# Tracing substitutions in an antibody Fv against an Acidilobus DUF2283 protein

The target is a DUF2283 domain-containing protein from Acidilobus.

Target sequence (residues cited without a prefix): MQGAGEGYPRKLVIGDINNMWIEYDKQSDTLYIGFSDKEAEESFMLDDGTIVNVSGDELISIVIQNASSRLNL

Starting Fv (H: for heavy, L: for light, each numbered sequentially): VH: QVQLVQSGAEVKKPGASVKVSCKAFGYIFINNYIHWVRQAPGQGLEWVGWIDPLNGVTKYAQKFQGRVTMTRDTSISTAYMELSRLRSDDTAVYYCARERRIGGFHAFDVWGQGTMVTVSS VL: DIQMTQSPSSVSASVGDRVTIACRASQDIDDDLNWYQQRPGKAPQLLIYAADKLHSGVPSRFSGSGSGTDFTLTINSLQPEDFATYYCQQTYDSSLTFGGGTKLEIK

Predicted starting complex, target first:
Amino acid sequence: MQGAGEGYPRKLVIGDINNMWIEYDKQSDTLYIGFSDKEAEESFMLDDGTIVNVSGDELISIVIQNASSRLNL
Amino acid sequence: QVQLVQSGAEVKKPGASVKVSCKAFGYIFINNYIHWVRQAPGQGLEWVGWIDPLNGVTKYAQKFQGRVTMTRDTSISTAYMELSRLRSDDTAVYYCARERRIGGFHAFDVWGQGTMVTVSS
Amino acid sequence: DIQMTQSPSSVSASVGDRVTIACRASQDIDDDLNWYQQRPGKAPQLLIYAADKLHSGVPSRFSGSGSGTDFTLTINSLQPEDFATYYCQQTYDSSLTFGGGTKLEIK
């Protein structure tokens, strides 16, 4: 466990906002939001099934499962 | 270092089944689809199918529908491809490959070393 | 399925030559086209993704162009290690397909 703010960082940084992309995969009903091409070092699954991929304090990607029902796609 | 390591060569008789494994190292296994691609001797690359390791959802090329099963075990970061009712024309090298999203585009950026499956009477 | 047709099926060239390899899709696939290099006895390796974007570590003598249905891989100033088979791949549809390959041989 890390020190104060245990678990994952309370704030995540985006290295270069111009690298951001969004893709909806109809086959898996999954929305991908990419922020970096780096390999993620950790993944966190939130209560709603959303996955947050990070490398240290840098946000790598967000993966939203069952996206059509959750985001009116 | 991102790496895919496959099980060893197999020799099978017609009518048998084969199960090839693909163990992932150096990345978070559930984040990327695993594809299977085969190559008969002297021939080109043929896509067999994919599996999403997160949820186990698969898609198979129509040619293999009904004969191929792709599975995974997330606890050991390993994908599997099983091909049943083997025939001599299934003789090929079978590759696994990781699909990665690069700027919203898809590509196979890491490949396993290949597994030779020989089907002979 | 989307059919991918490569031409030529083989080409002979010398070190230092410029070589062009074509790939045609049976329908519009936008920029969802990759190129792979396969040396004898080795697994394929990614060269180009999204029609024209070089994968990390790929020499700048490789370039890709095209969109829609017609795509080209160009190798400027061939090196000895470039003698291999090259495959295009569409990723537009979730049922992926490869071109038939182009074997580049030393003259």

Every structure and binding outcome here is a computational prediction, and nothing has been measured.

## 1. H:I102N

The predicted affinity conferred by H:I102N trails that of the starting design, our first baseline. In CDR-H3, the isoleucine only grazes target D37, and the asparagine grazes W21 instead. The cost probably arises next door: H:R101 loses its packing on W21 and its salt bridge to E23, while the H:G103 backbone loses its hydrogen bond to D37. The substitution is dropped.

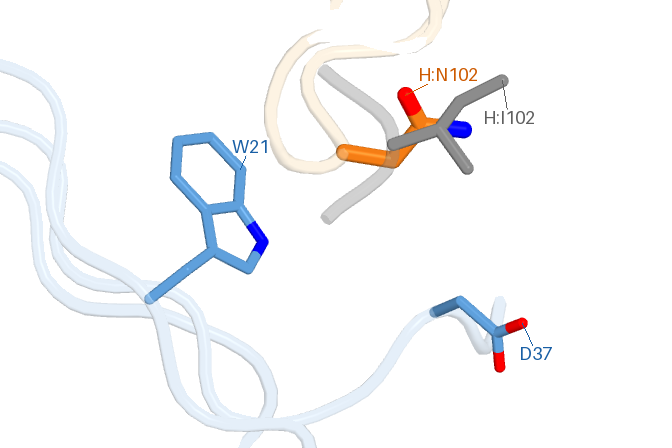
H:I102N is shown with the old side chain in gray, the new one in orange, and target W21 and D37 in blue. In every panel, a dashed line is a polar contact in that particular model; the text counts only contacts that most of the models share.

## 2. H:I28V and H:N31T

It seems from the prediction that H:I28V and H:N31T, placed together in CDR-H1, are unfavorable to binding. The shorter valine still rests on A40 and E42 but no longer on S43, and the threonine merely brushes N53, where asparagine makes a hydrogen bond. Either loss could be responsible, and the baseline stands.

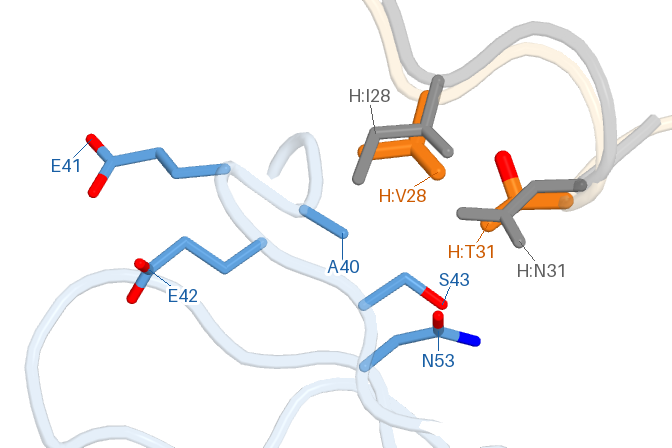
H:I28V and H:N31T appear with target A40, E42, S43 and N53.

## 3. H:N31T, H:D52L and H:R100K

With H:N31T, H:D52L and H:R100K in place, predicted binding rises. This time H:T31 trades the N53 hydrogen bond for packing on I51 and V63, nonpolar strand residues that suit its methyl group. In CDR-H2, H:L52 only skims S28 and Y32, but it removes a negative charge facing an acidic target. In CDR-H3, H:K100 keeps arginine's E39 salt bridge and its hydrogen bond to the D37 backbone, losing the one to K38. No substitution can claim the gain alone, and all three enter the baseline.

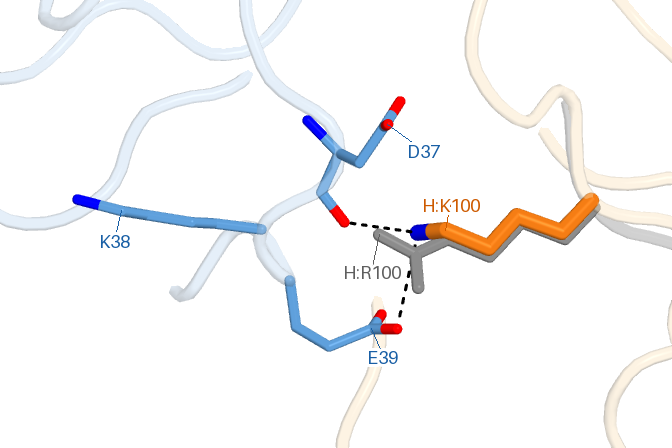
H:R100K is shown beside target D37, K38 and E39.

## 4. H:Y33H

In the presence of H:Y33H, modelled binding appears unaffected. The CDR-H1 tyrosine packs against D25 and hydrogen-bonds to D25 and S28; the smaller histidine retains just the D25 hydrogen bond. The tyrosine's other contacts may therefore be dispensable, though the baseline keeps it.

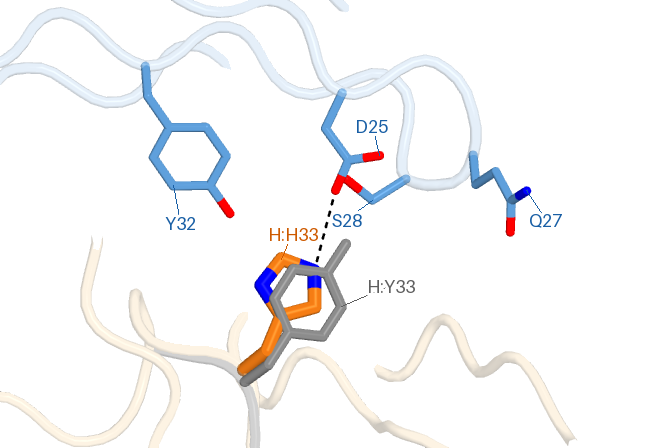
H:Y33H is drawn with target D25, Q27, S28 and Y32.

## 5. H:L52Y, H:L54I and H:G104Y

The computed effect of H:L52Y, H:L54I and H:G104Y on binding is about neutral. H:Y52 reaches T30, H:I54 exchanges I51 for V63 while keeping Q65, and H:Y104 lies against W21 and I22, hydrogen-bonding to the latter's backbone. Meanwhile H:T31 leaves I51 and V63, which may offset what the new rings add. The candidate is set aside.

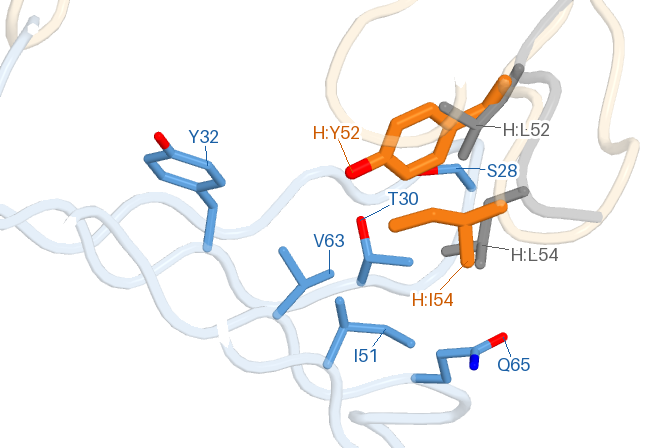
H:L54I and H:L52Y appear with target T30, Y32, I51, V63 and Q65.

## 6. H:Y33H, H:L52D and H:V57I

The affinity expected from H:Y33H, H:L52D and H:V57I roughly equals that of the baseline. H:H33 and H:D52 make only glancing contact, H:T31 comes off I51 and V63, and H:R101 loses its D25 salt bridge. In CDR-H2, H:I57 settles on S28, whereas valine only grazes Q27, and this may compensate. Nothing is carried forward.

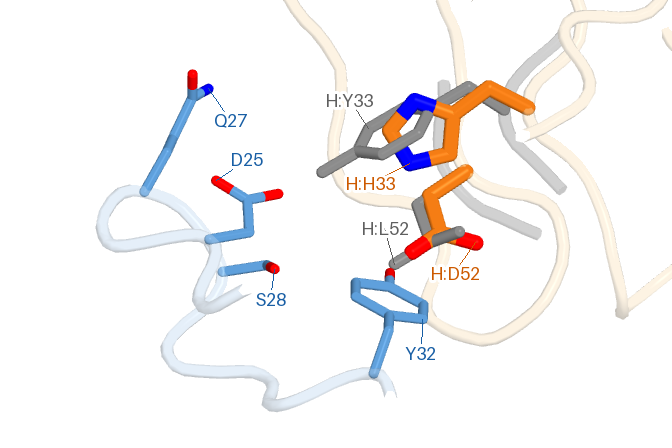
H:Y33H and H:L52D are shown with target D25, Q27, S28 and Y32.

## 7. H:T31M and H:R101L

Placed in the baseline, H:T31M and H:R101L seem unfavorable to predicted binding. Methionine preserves the packing on I51 and V63 and adds N53. Leucine, like arginine, lies on W21 and Y32, but it cannot form salt bridges with E23 and D25. The missing charge is the likelier cause, although the pairing prevents a firm verdict. Both are discarded.

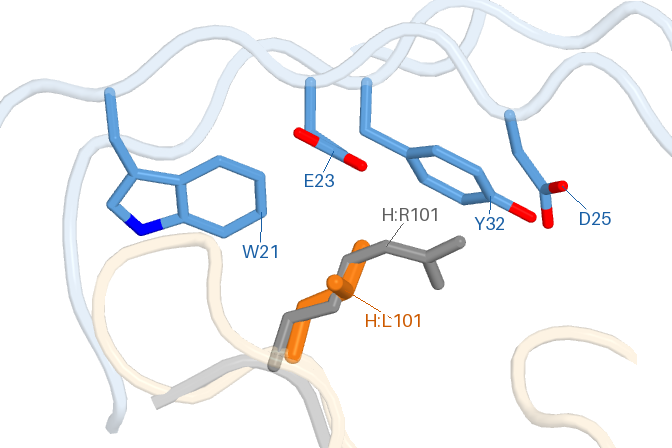
H:R101L is drawn among target W21, E23, D25 and Y32.

## 8. H:L52D

With H:L52D alone in place, computed binding falls. The restored aspartate gains a hydrogen bond to Y32, yet H:T31 stops packing on I51 and V63, and H:Y33 on D25. Leucine stays, and despite its light contact it may help by positioning CDR-H1 or by avoiding the cost of stripping water from a carboxylate.

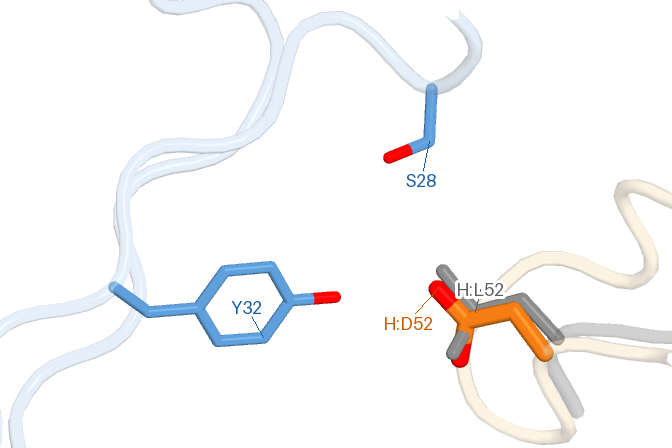
H:L52D appears beside target S28 and Y32.

## 9. H:Y33H, H:R98N and H:G103D

In the presence of H:Y33H, H:R98N and H:G103D, predicted binding appears greatly diminished. Histidine keeps the D25 hydrogen bond and is tolerated alone, so suspicion falls on CDR-H3. H:N98 forfeits the salt bridge to E39, and H:D103 puts a negative charge beside D37, formerly the partner of glycine's backbone. Both changes plausibly clash with the needs of this acidic loop, and the baseline is retained.

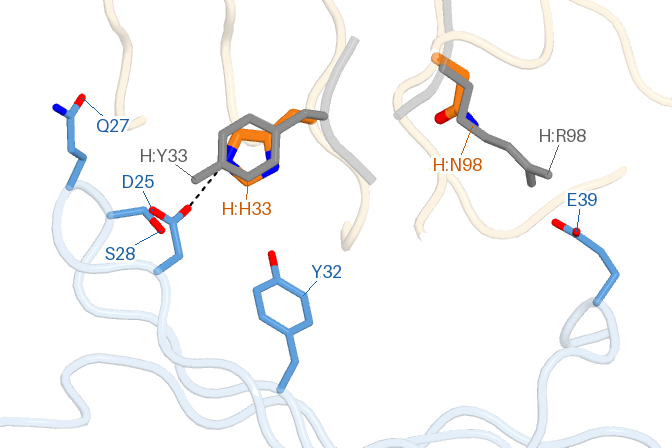
H:Y33H and H:R98N are shown with target D25, S28, Y32 and E39.

## 10. H:V57T

The predicted effect of H:V57T on binding is positive. Where valine hardly reaches Q27, threonine packs against S28, and elsewhere H:H106 gains packing on E23. The two side chains are similar in size, so exchanging a methyl for a hydroxyl probably suits this polar target loop. The candidate becomes the baseline.

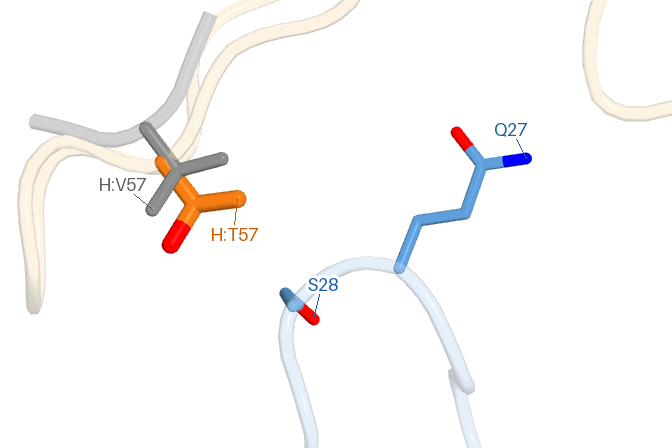
H:V57T is drawn next to target Q27 and S28.

## 11. H:W50Y and H:L54Y

The modelled affinity conferred by H:W50Y and H:L54Y falls far short of the baseline's. In CDR-H2, H:Y50 still rests on Q27, while H:Y54 keeps I51 and Q65, adds M45 and hydrogen-bonds to Q65. H:T31 does lose its hold on N53 and V63, but the contacts do not readily explain so large a drop. Neither tyrosine is kept.

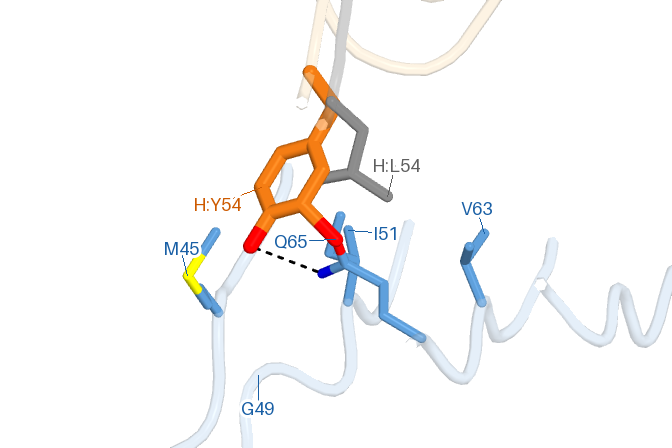
H:L54Y appears with target M45, I51, V63 and Q65.

## 12. H:Y33S and H:I102N

It seems that H:Y33S and H:I102N together are favorable to predicted binding. Serine gives up the tyrosine's contacts with D25, S28 and Y32, while asparagine now packs on D37, which isoleucine only brushes. The salt bridges from H:K100 to E39 and from H:R101 to D25 also disappear, so the gain is hard to read from contacts.

Unlike in candidate 1, H:R101 keeps W21 and E23, suggesting that the value of H:N102 depends on its surroundings. Both substitutions join the baseline.

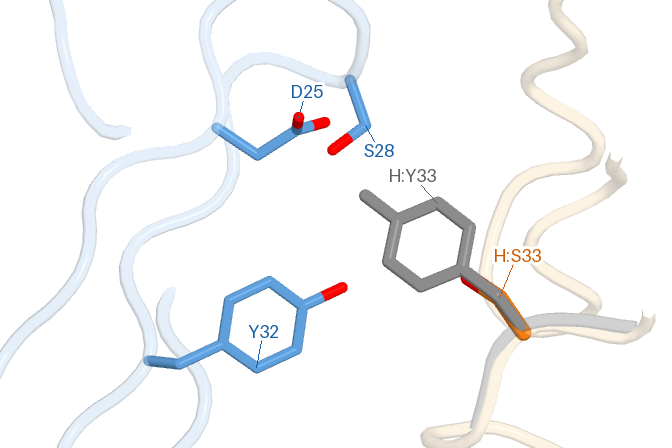
H:Y33S is shown with target D25, S28 and Y32.

## 13. L:D32Y

With L:D32Y in place, computed binding stays about level. Neither aspartate nor tyrosine at this CDR-L1 position makes lasting contact with the target, which probably explains why charge and size matter little here. The aspartate remains.

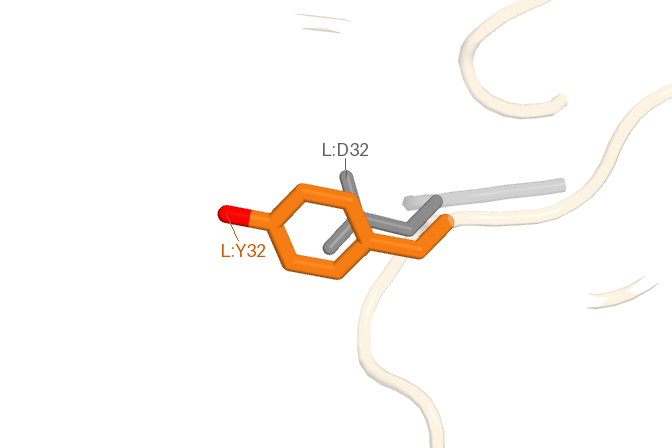
L:D32Y is shown with no target residue near enough to draw.

## 14. H:T31N, H:L52F and H:N102I

In the presence of H:T31N, H:L52F and H:N102I, modelled binding appears diminished. H:N31 hydrogen-bonds to N53, but the baseline threonine now does so while also packing on I51 and V63. H:I102 largely lets go of D37. Packing of H:F52 on Y32 and a restored salt bridge from H:K100 to E39 apparently do not compensate, and the candidate is dropped.

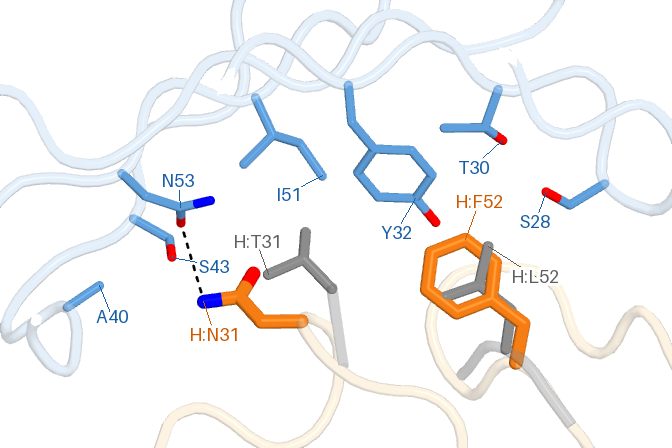
H:T31N and H:L52F appear with target S28, T30, Y32, I51 and N53.

## 15. H:I28R and H:H106T

The expected effect of H:I28R and H:H106T on binding is strongly negative. The complex cannot be modelled reliably, so the new contacts are unknown. In the baseline, which stands, H:I28 lies across A40, E42 and S43, and H:H106 packs against and hydrogen-bonds to E23. Arginine may be too long for the first site, or threonine too short for the second.

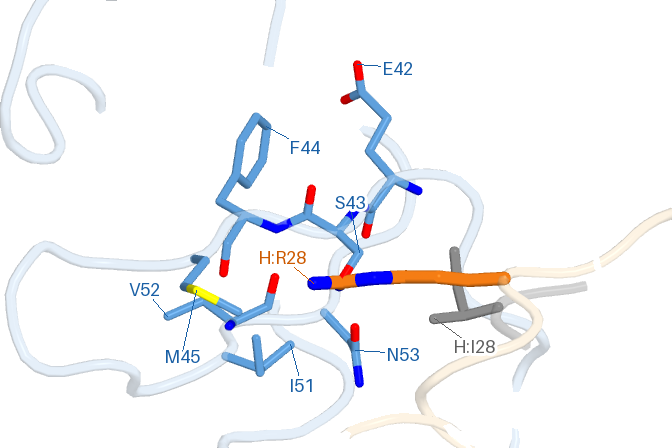
H:I28R, laid onto the earlier design's pose, is drawn with target E42, S43, M45, I51 and N53.

## 16. H:T57Y and H:R101G

The predicted affinity with H:T57Y and H:R101G lags far behind that of the baseline. No trustworthy binding arrangement emerges, leaving only the old contacts to reason from. Glycine removes the side chain that engages W21, Y32 and E23, while tyrosine may crowd the place threonine occupies on Q27 and S28. Neither is adopted.

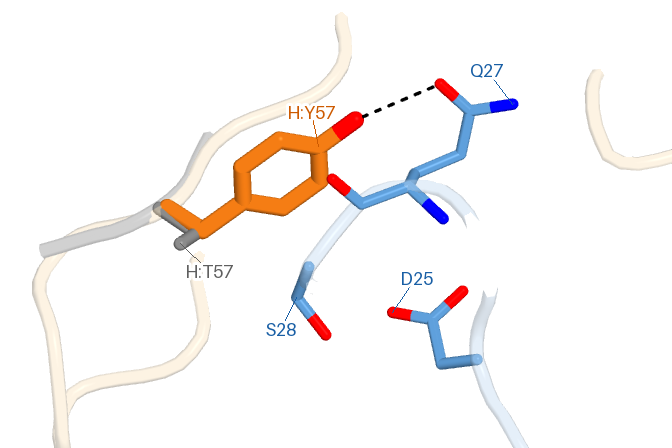
H:T57Y is shown with target D25, Q27 and S28.

## 17. H:I30Q

Placed in the baseline, H:I30Q seems inconsequential for predicted binding. The CDR-H1 isoleucine leans on target I51, whereas glutamine finds no stable partner. That contact may be redundant, since H:T31 and H:L54 also cover I51. The isoleucine stays.

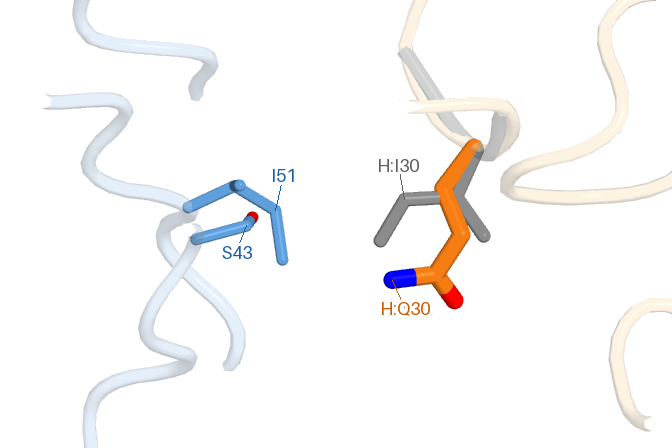
H:I30Q appears beside target S43 and I51.

## What this target wants from a binder

Candidate 12 is the best overall and is predicted to bind far better than the start. It carries H:N31T, H:Y33S, H:D52L, H:V57T, H:R100K and H:I102N.

Final sequence: VH: QVQLVQSGAEVKKPGASVKVSCKAFGYIFITNSIHWVRQAPGQGLEWVGWILPLNGTTKYAQKFQGRVTMTRDTSISTAYMELSRLRSDDTAVYYCAREKRNGGFHAFDVWGQGTMVTVSS VL: DIQMTQSPSSVSASVGDRVTIACRASQDIDDDLNWYQQRPGKAPQLLIYAADKLHSGVPSRFSGSGSGTDFTLTINSLQPEDFATYYCQQTYDSSLTFGGGTKLEIK

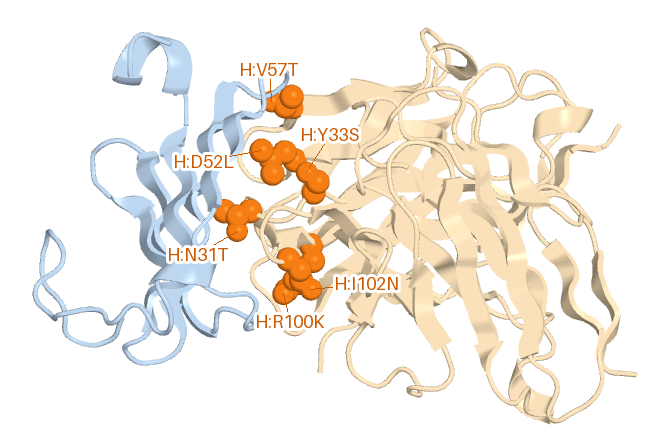
The final complex shows the target in pale blue, the binder in pale orange and the side chains that differ from the start as orange spheres.

The heavy chain carries the confidently modelled interface. Against the target's acidic residues, the predictions favor a basic, hydrogen-bonding CDR-H3. H:R101 lies on W21 and Y32 while pairing with E23, H:H106 also engages E23, and H:R98 pairs with E39. H:K100, H:N102 and the H:G103 backbone gather around D37, although the asparagine is favored only in the later background with the small H:S33.

Elsewhere, the predictions favor modestly sized side chains that pack: H:I28 on A40, E42 and S43, H:T31 on I51 and V63, and H:L54 on I51 and Q65. Small, polar H:T57 suits the loop at Q27 and S28, alongside H:W50. The preferences for H:T57 over valine and H:L52 over aspartate rest on single substitutions, while most others are inferred from combinations.

The predictions argue against acidic residues at H:52 or H:103, against losing the arginines at H:98 and H:101, and, more tentatively, against bulky replacements at H:28, H:54 or H:57.